# Mutating a minibinder against a DUF7831 domain-containing protein

The target is a DUF7831 domain-containing protein from unclassified Caudoviricetes.

Target sequence: MPLLFRENIWRVDLQLNRNILFLFGDNEARYGLGGQARECRGEPNAVGVRTKKKPSRDNDAYWSDNKYDKYVEMIDEDFKRAFDHILAGGTVVCPMAKLGSGMSELPTRAPKLYRYIEYKISELGRLGNMIREVDTEISDRYLAQKGILKT

Starting binder: MDEIISKYKDSGNSEKIAKIAKRVENNPTLLRLFFLVIKAYEEGDEDLEEYISVLSNLVDFQEKRELKEQ

Modelled complex:
């Protein structure tokens, strides 16, 4: 399965599965071991998707929809590696607790940004499903016969 | 690729397919996904609109990243 959801993700899972990318909720400071970052931060195959400004409960640490376009650019940037990995036939693991739904409080503080993250995860899954339908031998032969894929 | 673009441009059914063909023509990985679009179109597969949507959104995302990096 190209995109997998797991309730429990342990650091040893990242260490034993270097060919798999593991998403976790992150902050703009890329610091701290709260929440999902506890088992992921520091591992080369961990991918932090930013959902708040810093690892704090101060009101100024949270995102809001007032700066939607700015944060969408950050979200897009953080998802790039996951999309490239799926496109290359790799596997990505996402925590079952939705990104931004925990300590970042996105559903209440920034519902548009939360829906955007849901949209990106959905698109990642749909891409993975589509890639599973590709028979590389058949598609490569078809493209070569059409003169599109040079050998 | 120009032959593929011409074929679907004139079909009356799929300007979207022709537009996608032009946007992916130089990327072998995207071309493999585009093969699914063509196959679904030719076979009348009910998943055609899903494949068009997925591929179009992926290409839109990649193009936004390329413009930002320049």
């Amino acid at each position: 399965m190209p995109l997998l959801f797991r309730e429990n993700i342990w650091r040893v899972d990242l260490q034993l599965n270097r060919n798999i990318l593991f998403l976790f909720g992150d902050n703009e400071a890329r610091y701290g071991l709260g929440g999902q970052a506890r088992e992921c931060r520091g591992e080369p195959n961990a991918v932090g998707v930013r959902t708040k400004k810093k690892p704090s409960r101060d009101n100024d640490a949270y995102w809001s929809d007032n700066k939607y376009d700015k944060y969408v650019e950050m979200i897009d940037e953080d998802f790039k590696r996951a999309f490239d990995h799926i496109l290359a036939g790799g596997t990505v693991v996402c925590p079952m607790a939705k990104l931004g739904s925990g300590m970042s409080e996105l559903p209440t503080r920034a519902p548009k940004l939360y829906r955007y993250i849901e949209y990106k995860i959905s698109e990642l899954g749909r891409l993975g499903n589509m890639i599973r339908e590709v028979d590389t031998e058949i598609s490569d032969r078809y493209l070569a016969q059409k003169g599109i894929l040079k050998t | 690729m120009d032959e593929i673009i011409s074929k679907y441009k004139d079909s009356g059914n799929s300007e979207k397919i022709a537009k996608i063909a032009k946007r992916v023509e130089n990327n072998p990985t995207l071309l493999r996904l585009f093969f699914l679009v063509i196959k679904a179109y030719e076979e009348g597969d009910e998943d055609l609109e899903e494949y068009i949507s997925v591929l179009s959104n992926l290409v839109d995302f990649q193009e936004k990243r390329e413009l930002k990096e320049q």

All structures and binding effects here are computed rather than measured, so they may be mistaken.

## 1. Tyr51Phe

Predicted affinity falls sharply with Tyr51Phe. In the starting design, Tyr51 on the binder's fourth helix rests against target Met130. The mutation removes only a hydroxyl, yet the mutant has no reliable modelled pose. A polar tip may matter near target Glu133, but the contacts can't establish that.

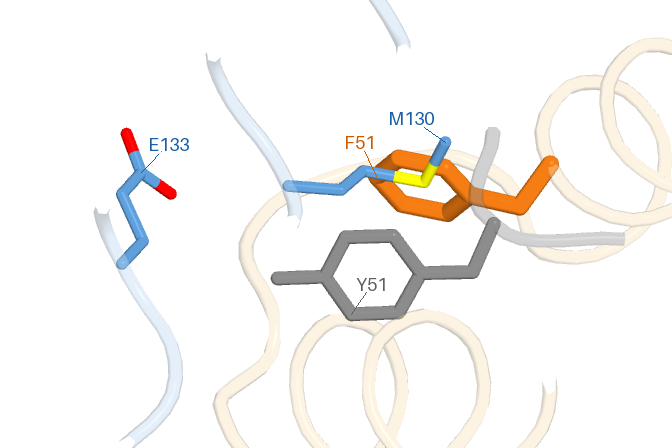
Tyr51Phe beside target Met130 and Glu133, with the old side chain in gray, the new one in orange and target residues in blue. Dashes in these pictures mark polar contacts in a single prediction; a bond that most other predictions lack is treated as absent in the text.

## 2. Asn57Tyr

Asn57Tyr leaves computed binding about where it was. Asn57, on helix 4, hydrogen-bonds to target Glu123. Tyrosine instead lies against target Phe83, Tyr119 and Glu123 and hydrogen-bonds to Lys120. The extra packing may just offset the lost bond, and the starting design remains the current lead.

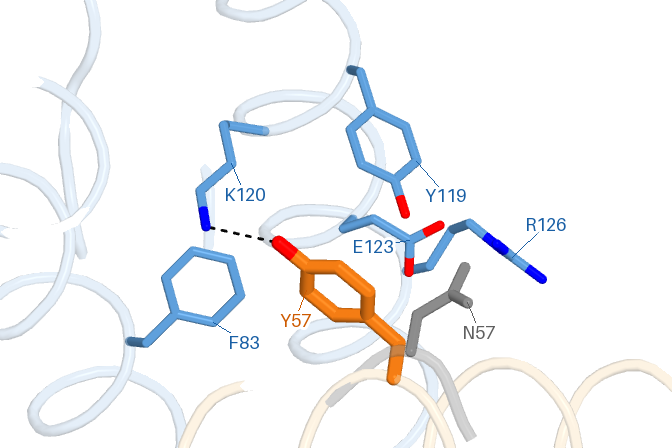
Asn57Tyr with target Phe83, Tyr119, Lys120, Glu123 and Arg126.

## 3. Phe35Leu

The calculation is essentially indifferent to Phe35Leu. Phe35, on helix 3, sits against target Ser139 and Tyr142, whereas the smaller leucine makes no lasting contact. Binder Met1 and Ile4 also leave target Ile148, and binder Leu30 leaves target Leu87. The contacts don't explain why these losses cost so little. Phe35 stays.

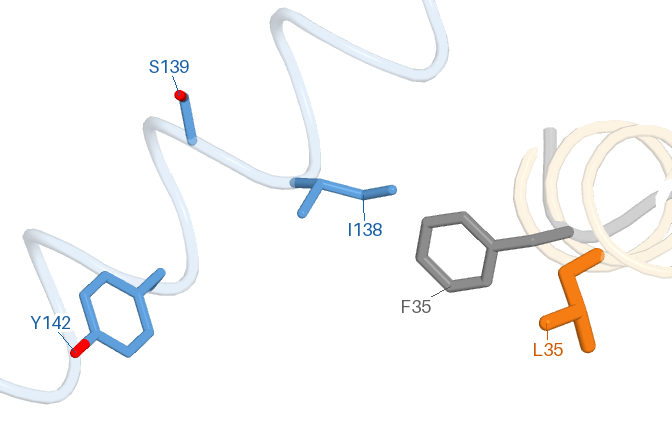
Phe35Leu with target Ile138, Ser139 and Tyr142.

## 4. Phe61Gly

Phe61Gly is predicted to bind much more weakly. The ring on helix 4 covers target Asp76, Lys80 and Phe83, and glycine has no side chain to replace it. Binder Glu50 and Ser53 also lose their polar links to target Arg126, despite new contacts elsewhere. Lost packing is the likely cause, perhaps compounded by glycine's tendency to loosen a helix.

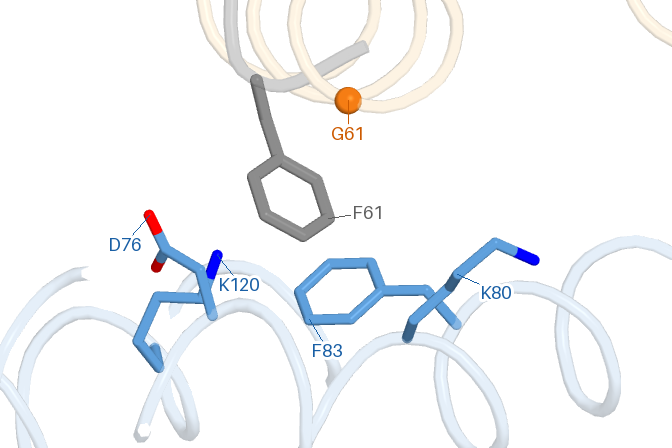
Phe61Gly with target Asp76, Lys80, Phe83 and Lys120.

## 5. Arg32Gly

Computed binding goes down with Arg32Gly. Arg32, on helix 3, runs along target Thr136 and Ser139 and forms a salt bridge with Asp140. Glycine only grazes target Val134 and Ser139, and binder Met1 shifts from target Ile148 to Tyr142. Arginine probably suits this spot because it offers both a long stem for packing and a positive tip.

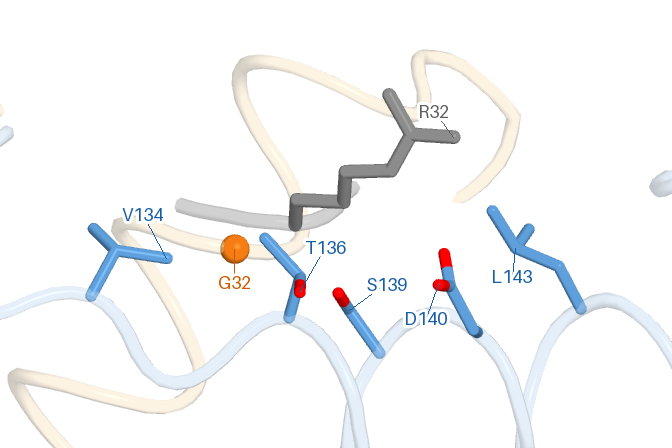
Arg32Gly with target Val134, Thr136, Ser139, Asp140 and Leu143.

## 6. Pro28Lys/Tyr51Gln

Pro28Lys/Tyr51Gln is strongly disfavored by the calculation. Pro28, on helix 3, has no persistent target contact in the current lead, while Tyr51 touches target Met130. The mutant can't be placed on the target with confidence, so there are no new contacts to interpret. Position 51 has already looked sensitive, but either mutation could be responsible.

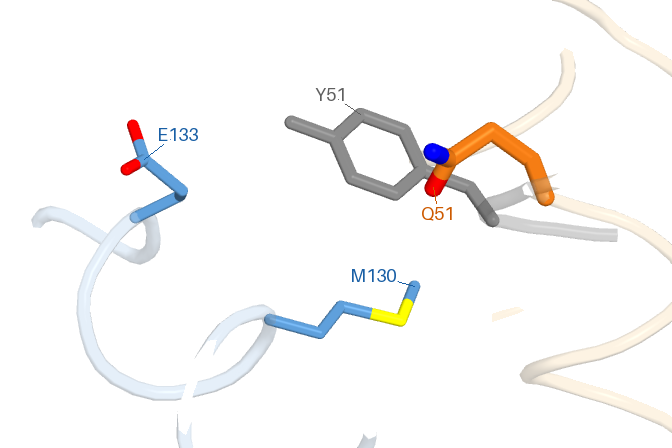
Tyr51Gln, overlaid on the earlier design's pose, with target Met130 and Glu133.

## 7. Tyr51Lys

With Tyr51Lys, predicted affinity rises, and this mutant becomes the current lead. Lysine keeps tyrosine's packing against target Met130 and adds a salt bridge to Glu133. That apparently outweighs losing the bridge from binder Glu50 to target Arg126 and bringing binder Asp47 near the like-charged Glu133. The site seems to favor a greasy stem ending in a positive charge, which neither phenylalanine nor glutamine supplies.

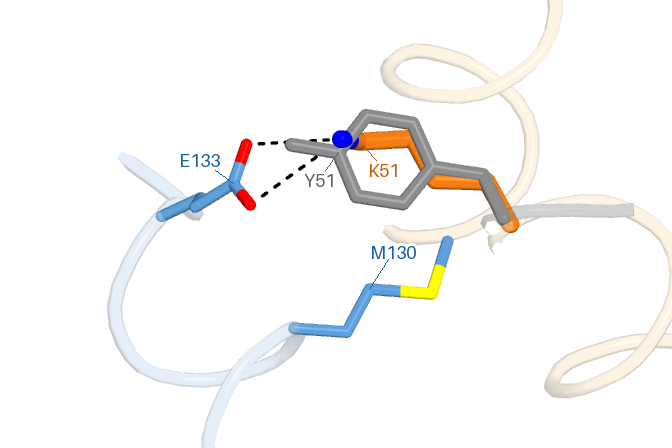
Tyr51Lys with target Met130 and Glu133.

## 8. Leu58Ala

Leu58Ala is predicted to bind more weakly than the new lead. Leu58, on helix 4, packs against target Leu127, which alanine hardly reaches. Binder Phe61 also loses touch with target Asp76, although the bridge between binder Glu50 and target Arg126 returns. The shorter side chain likely leaves a gap in the hydrophobic packing.

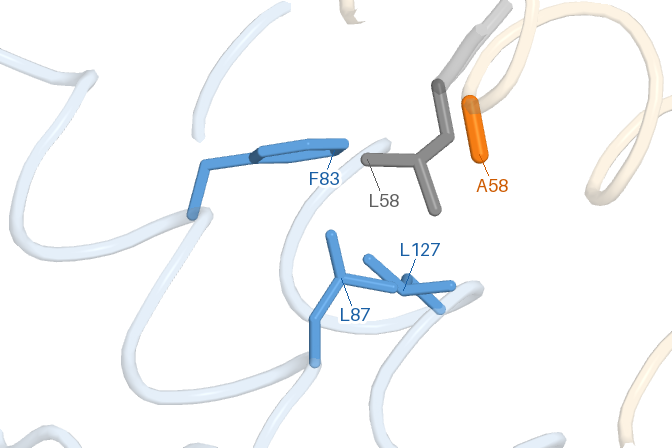
Leu58Ala with target Phe83, Leu87 and Leu127.

## 9. Met1Gln

The calculation disfavors Met1Gln. The binder's N-terminal methionine leans on target Ile148, while glutamine finds no stable partner. Helix 3 contacts rearrange too, with binder Arg32 leaving target Thr136 and Ser139 and hydrogen-bonding to the Ile138 backbone. An amide is a poor match for isoleucine, but Phe35Leu lost the same Met1 contact at little cost, so the rearrangement may contribute.

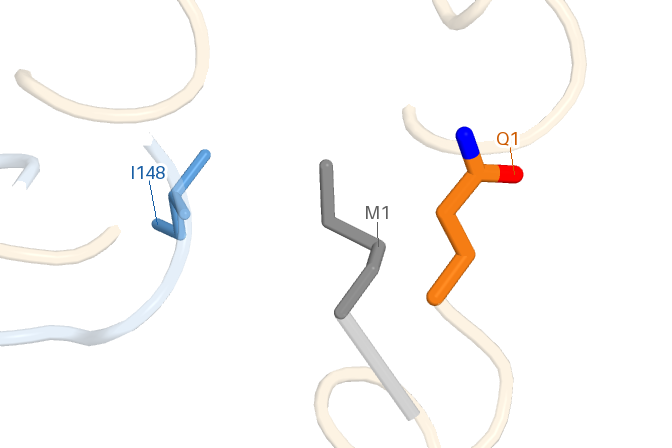
Met1Gln with target Ile148.

## 10. Phe35Lys/Ser53Asp

Computed binding drops steeply for Phe35Lys/Ser53Asp. In the current lead, Phe35 contacts target Ile138, Ser139, Tyr142 and Leu143, and lysine holds none of them. On helix 4, Ser53's hydrogen bond to target Arg126 becomes a salt bridge, but the new aspartate also sits near negatively charged target Glu123.

Leucine was tolerated at position 35 in the starting design, so losing the ring may not be the whole story. A charge facing a largely hydrophobic patch and repulsion from Glu123 are both plausible causes, and this mutant can't separate them.

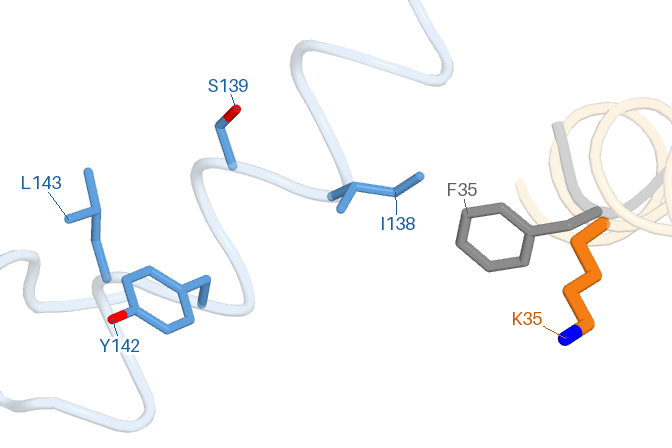
Phe35Lys with target Ile138, Ser139, Tyr142 and Leu143.

## 11. Leu36Gln/Lys68Tyr

Leu36Gln/Lys68Tyr is predicted to bind far more weakly. Leu36, on helix 3, nestles against target Met130, Glu133 and Val134, and glutamine keeps the latter two but loses Met130. Near the end of helix 4, Lys68 gives up its salt bridge to target Glu77, which tyrosine only brushes. A hydrophobic contact and a charge pair disappear together, so each one's share is unknown.

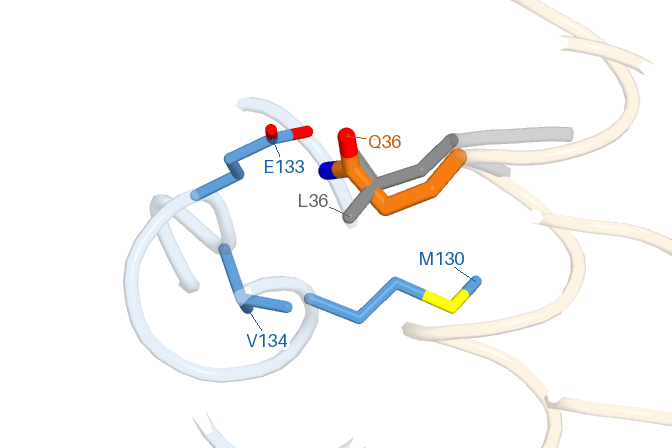
Leu36Gln with target Met130, Glu133 and Val134.

## 12. Arg32Leu

Arg32Leu brings a large fall in predicted affinity. Leucine keeps arginine's contact with target Val134 but loses Thr136, Ser139 and the Asp140 salt bridge. A new bridge from binder Lys39 to target Glu137 doesn't rescue it. Together with Arg32Gly, this suggests that the position needs reach and positive charge, and that hydrophobic bulk is no substitute.

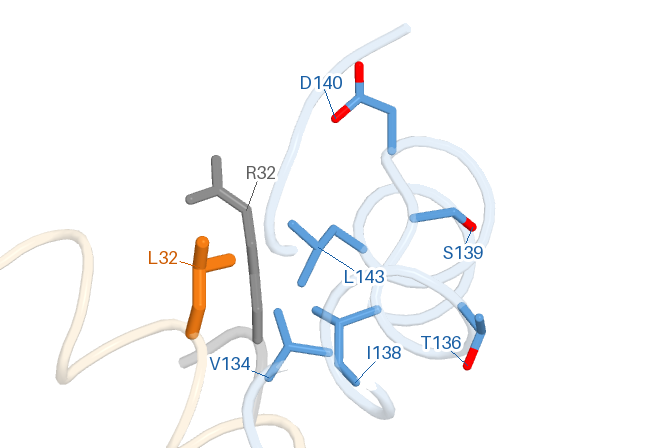
Arg32Leu with target Val134, Thr136, Ile138, Ser139, Asp140 and Leu143.

## 13. Glu42Ile

Predicted affinity hardly moves with Glu42Ile. Both the old and new side chains on helix 3 merely skim target Tyr142, and binder Ile4 slips off target Ile148 without evident cost. Position 42 is probably too peripheral for added hydrophobicity to pay, and the current lead keeps its glutamate.

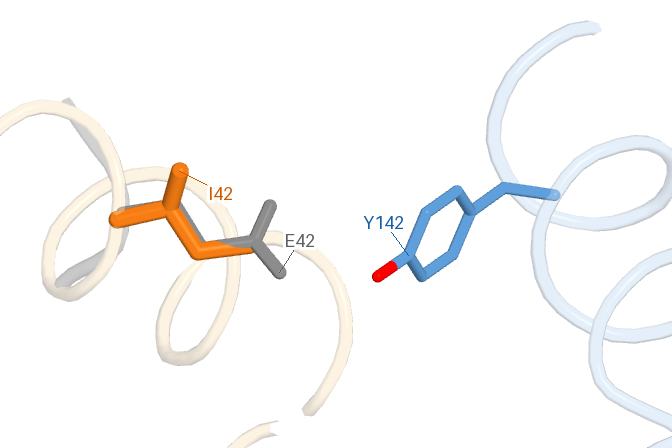
Glu42Ile with target Tyr142.

## 14. Leu36Gly

The calculation weighs heavily against Leu36Gly. Glycine loses all of leucine's packing on target Met130, Glu133 and Val134, and binder Ser53 no longer hydrogen-bonds to target Arg126. As a single mutation, this shows that position 36 matters in its own right, presumably because leucine fills space and supports the helix.

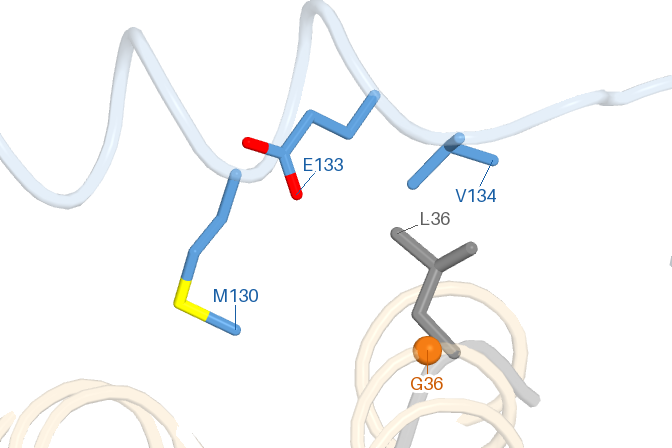
Leu36Gly with target Met130, Glu133 and Val134.

## 15. Leu36Tyr

For Leu36Tyr, computed binding goes down by a wide margin. Tyrosine retains contact with target Met130, Glu133 and Val134 and even hydrogen-bonds to Glu133. However, binder Phe35 comes away from target Ile138 and Ser139, and binder Lys51 comes off Met130. The larger ring seems to crowd out its neighbors. Taken with the glycine and glutamine mutants, that points to a site suited to a medium-sized nonpolar side chain.

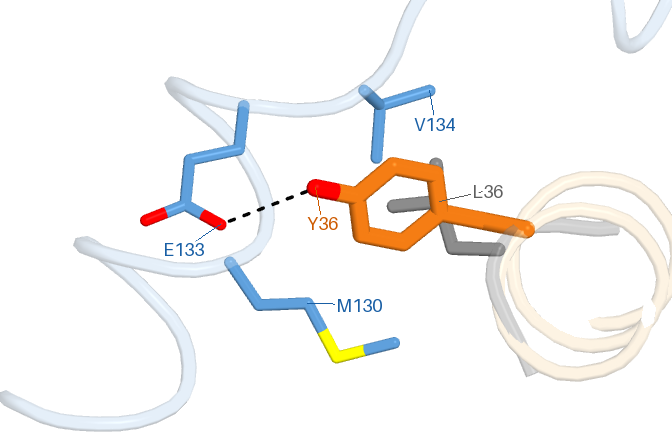
Leu36Tyr with target Met130, Glu133 and Val134.

## 16. Arg65Glu

Arg65Glu is predicted to bind more tightly and takes over as the current lead, retaining Lys51. Arg65, on helix 4, lies against target Lys80, putting positive charges side by side. Glutamate touches both Lys80 and target Asp76. Relieving repulsion with Lys80 may explain the gain, but no salt bridge appears and the new carboxylate is close to Asp76's negative charge, so the contacts account for it only partly.

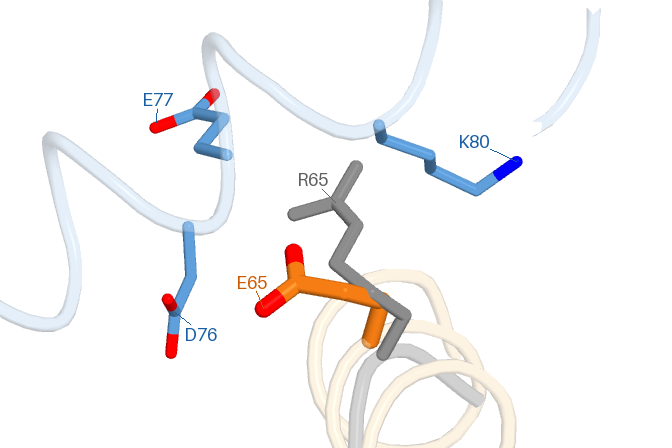
Arg65Glu with target Asp76, Glu77 and Lys80.

## 17. Gln62Met

Gln62Met makes no real difference to computed binding. Glutamine on helix 4 has only glancing contact with target Leu87, and methionine does the same. A more hydrophobic side chain presumably gains little if it doesn't pack more closely. The mutation is not carried forward.

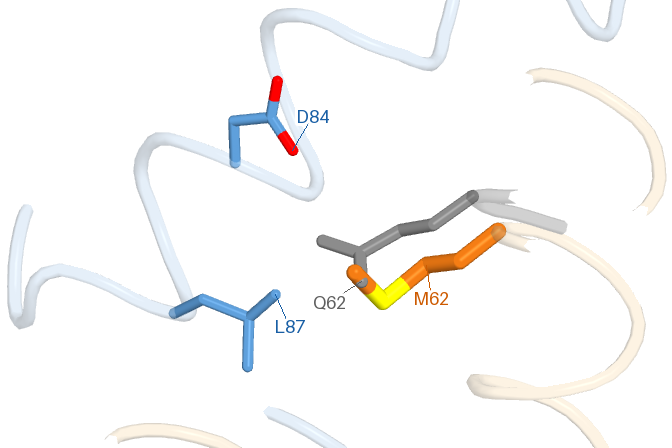
Gln62Met with target Asp84 and Leu87.

## 18. Ile4Phe/Ala21Gly

The calculation favors Ile4Phe/Ala21Gly, and both mutations are kept. On helix 1, Ile4 touches only target Ile148, whereas phenylalanine spreads across Tyr142, Lys146 and Ile148. Position 21, on helix 2, makes no sustained target contact as either alanine or glycine. The broader aromatic packing is the more obvious explanation, but neither mutation is tested alone, and glycine could act indirectly through the fold.

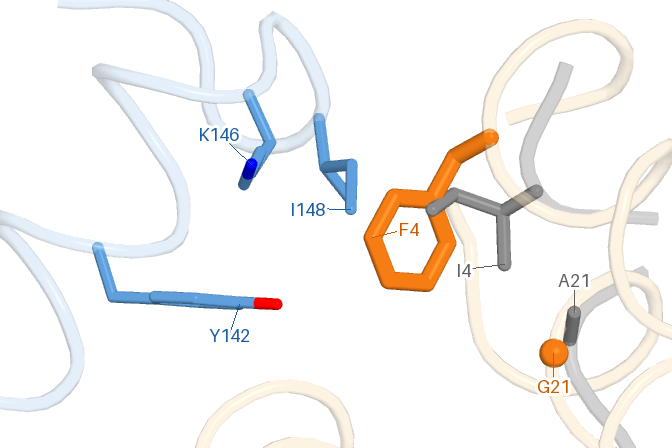
Ile4Phe/Ala21Gly, with target Tyr142, Lys146 and Ile148 drawn.

## The best design and what the target wants

The best design overall is Ile4Phe/Ala21Gly/Tyr51Lys/Arg65Glu. It is predicted to bind far more tightly than the starting design, and its interface is modelled with confidence.

Final binder: MDEFISKYKDSGNSEKIAKIGKRVENNPTLLRLFFLVIKAYEEGDEDLEEKISVLSNLVDFQEKEELKEQ

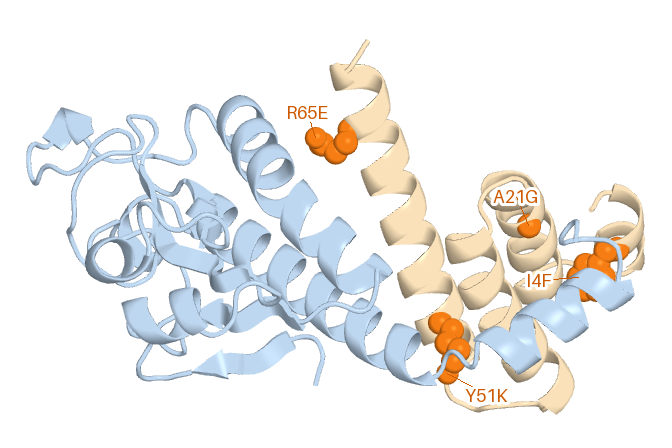
The final complex, with the target in pale blue, the binder in pale orange and side chains that differ from the start as orange spheres.

The predictions favor well-fitted hydrophobic side chains along binder helices 3 and 4: leucine at 36 against target Met130 and Val134, leucine at 58 against Leu127, and phenylalanine at 61 against Lys80 and Phe83. At the binder's N-terminus they favor methionine at 1 beside target Ile148 and, less certainly, an aromatic at 4 reaching Tyr142.

Around that packing, they favor long, positively charged side chains at binder positions 32 and 51, with arginine paired to target Asp140 and lysine to Glu133. At 65, beside target Lys80, glutamate is preferred to arginine. Binder positions 42, 57 and 62 tolerate the substitutions tried, and 35 accepts leucine.

The calculations argue against shrinking binder residues 36, 58 or 61, putting a bulky tyrosine at 36, removing the charge at 32 or placing phenylalanine at 51. Lysine at 35, aspartate at 53 and loss of Lys68 are also suspect, though each appears only in a double mutant.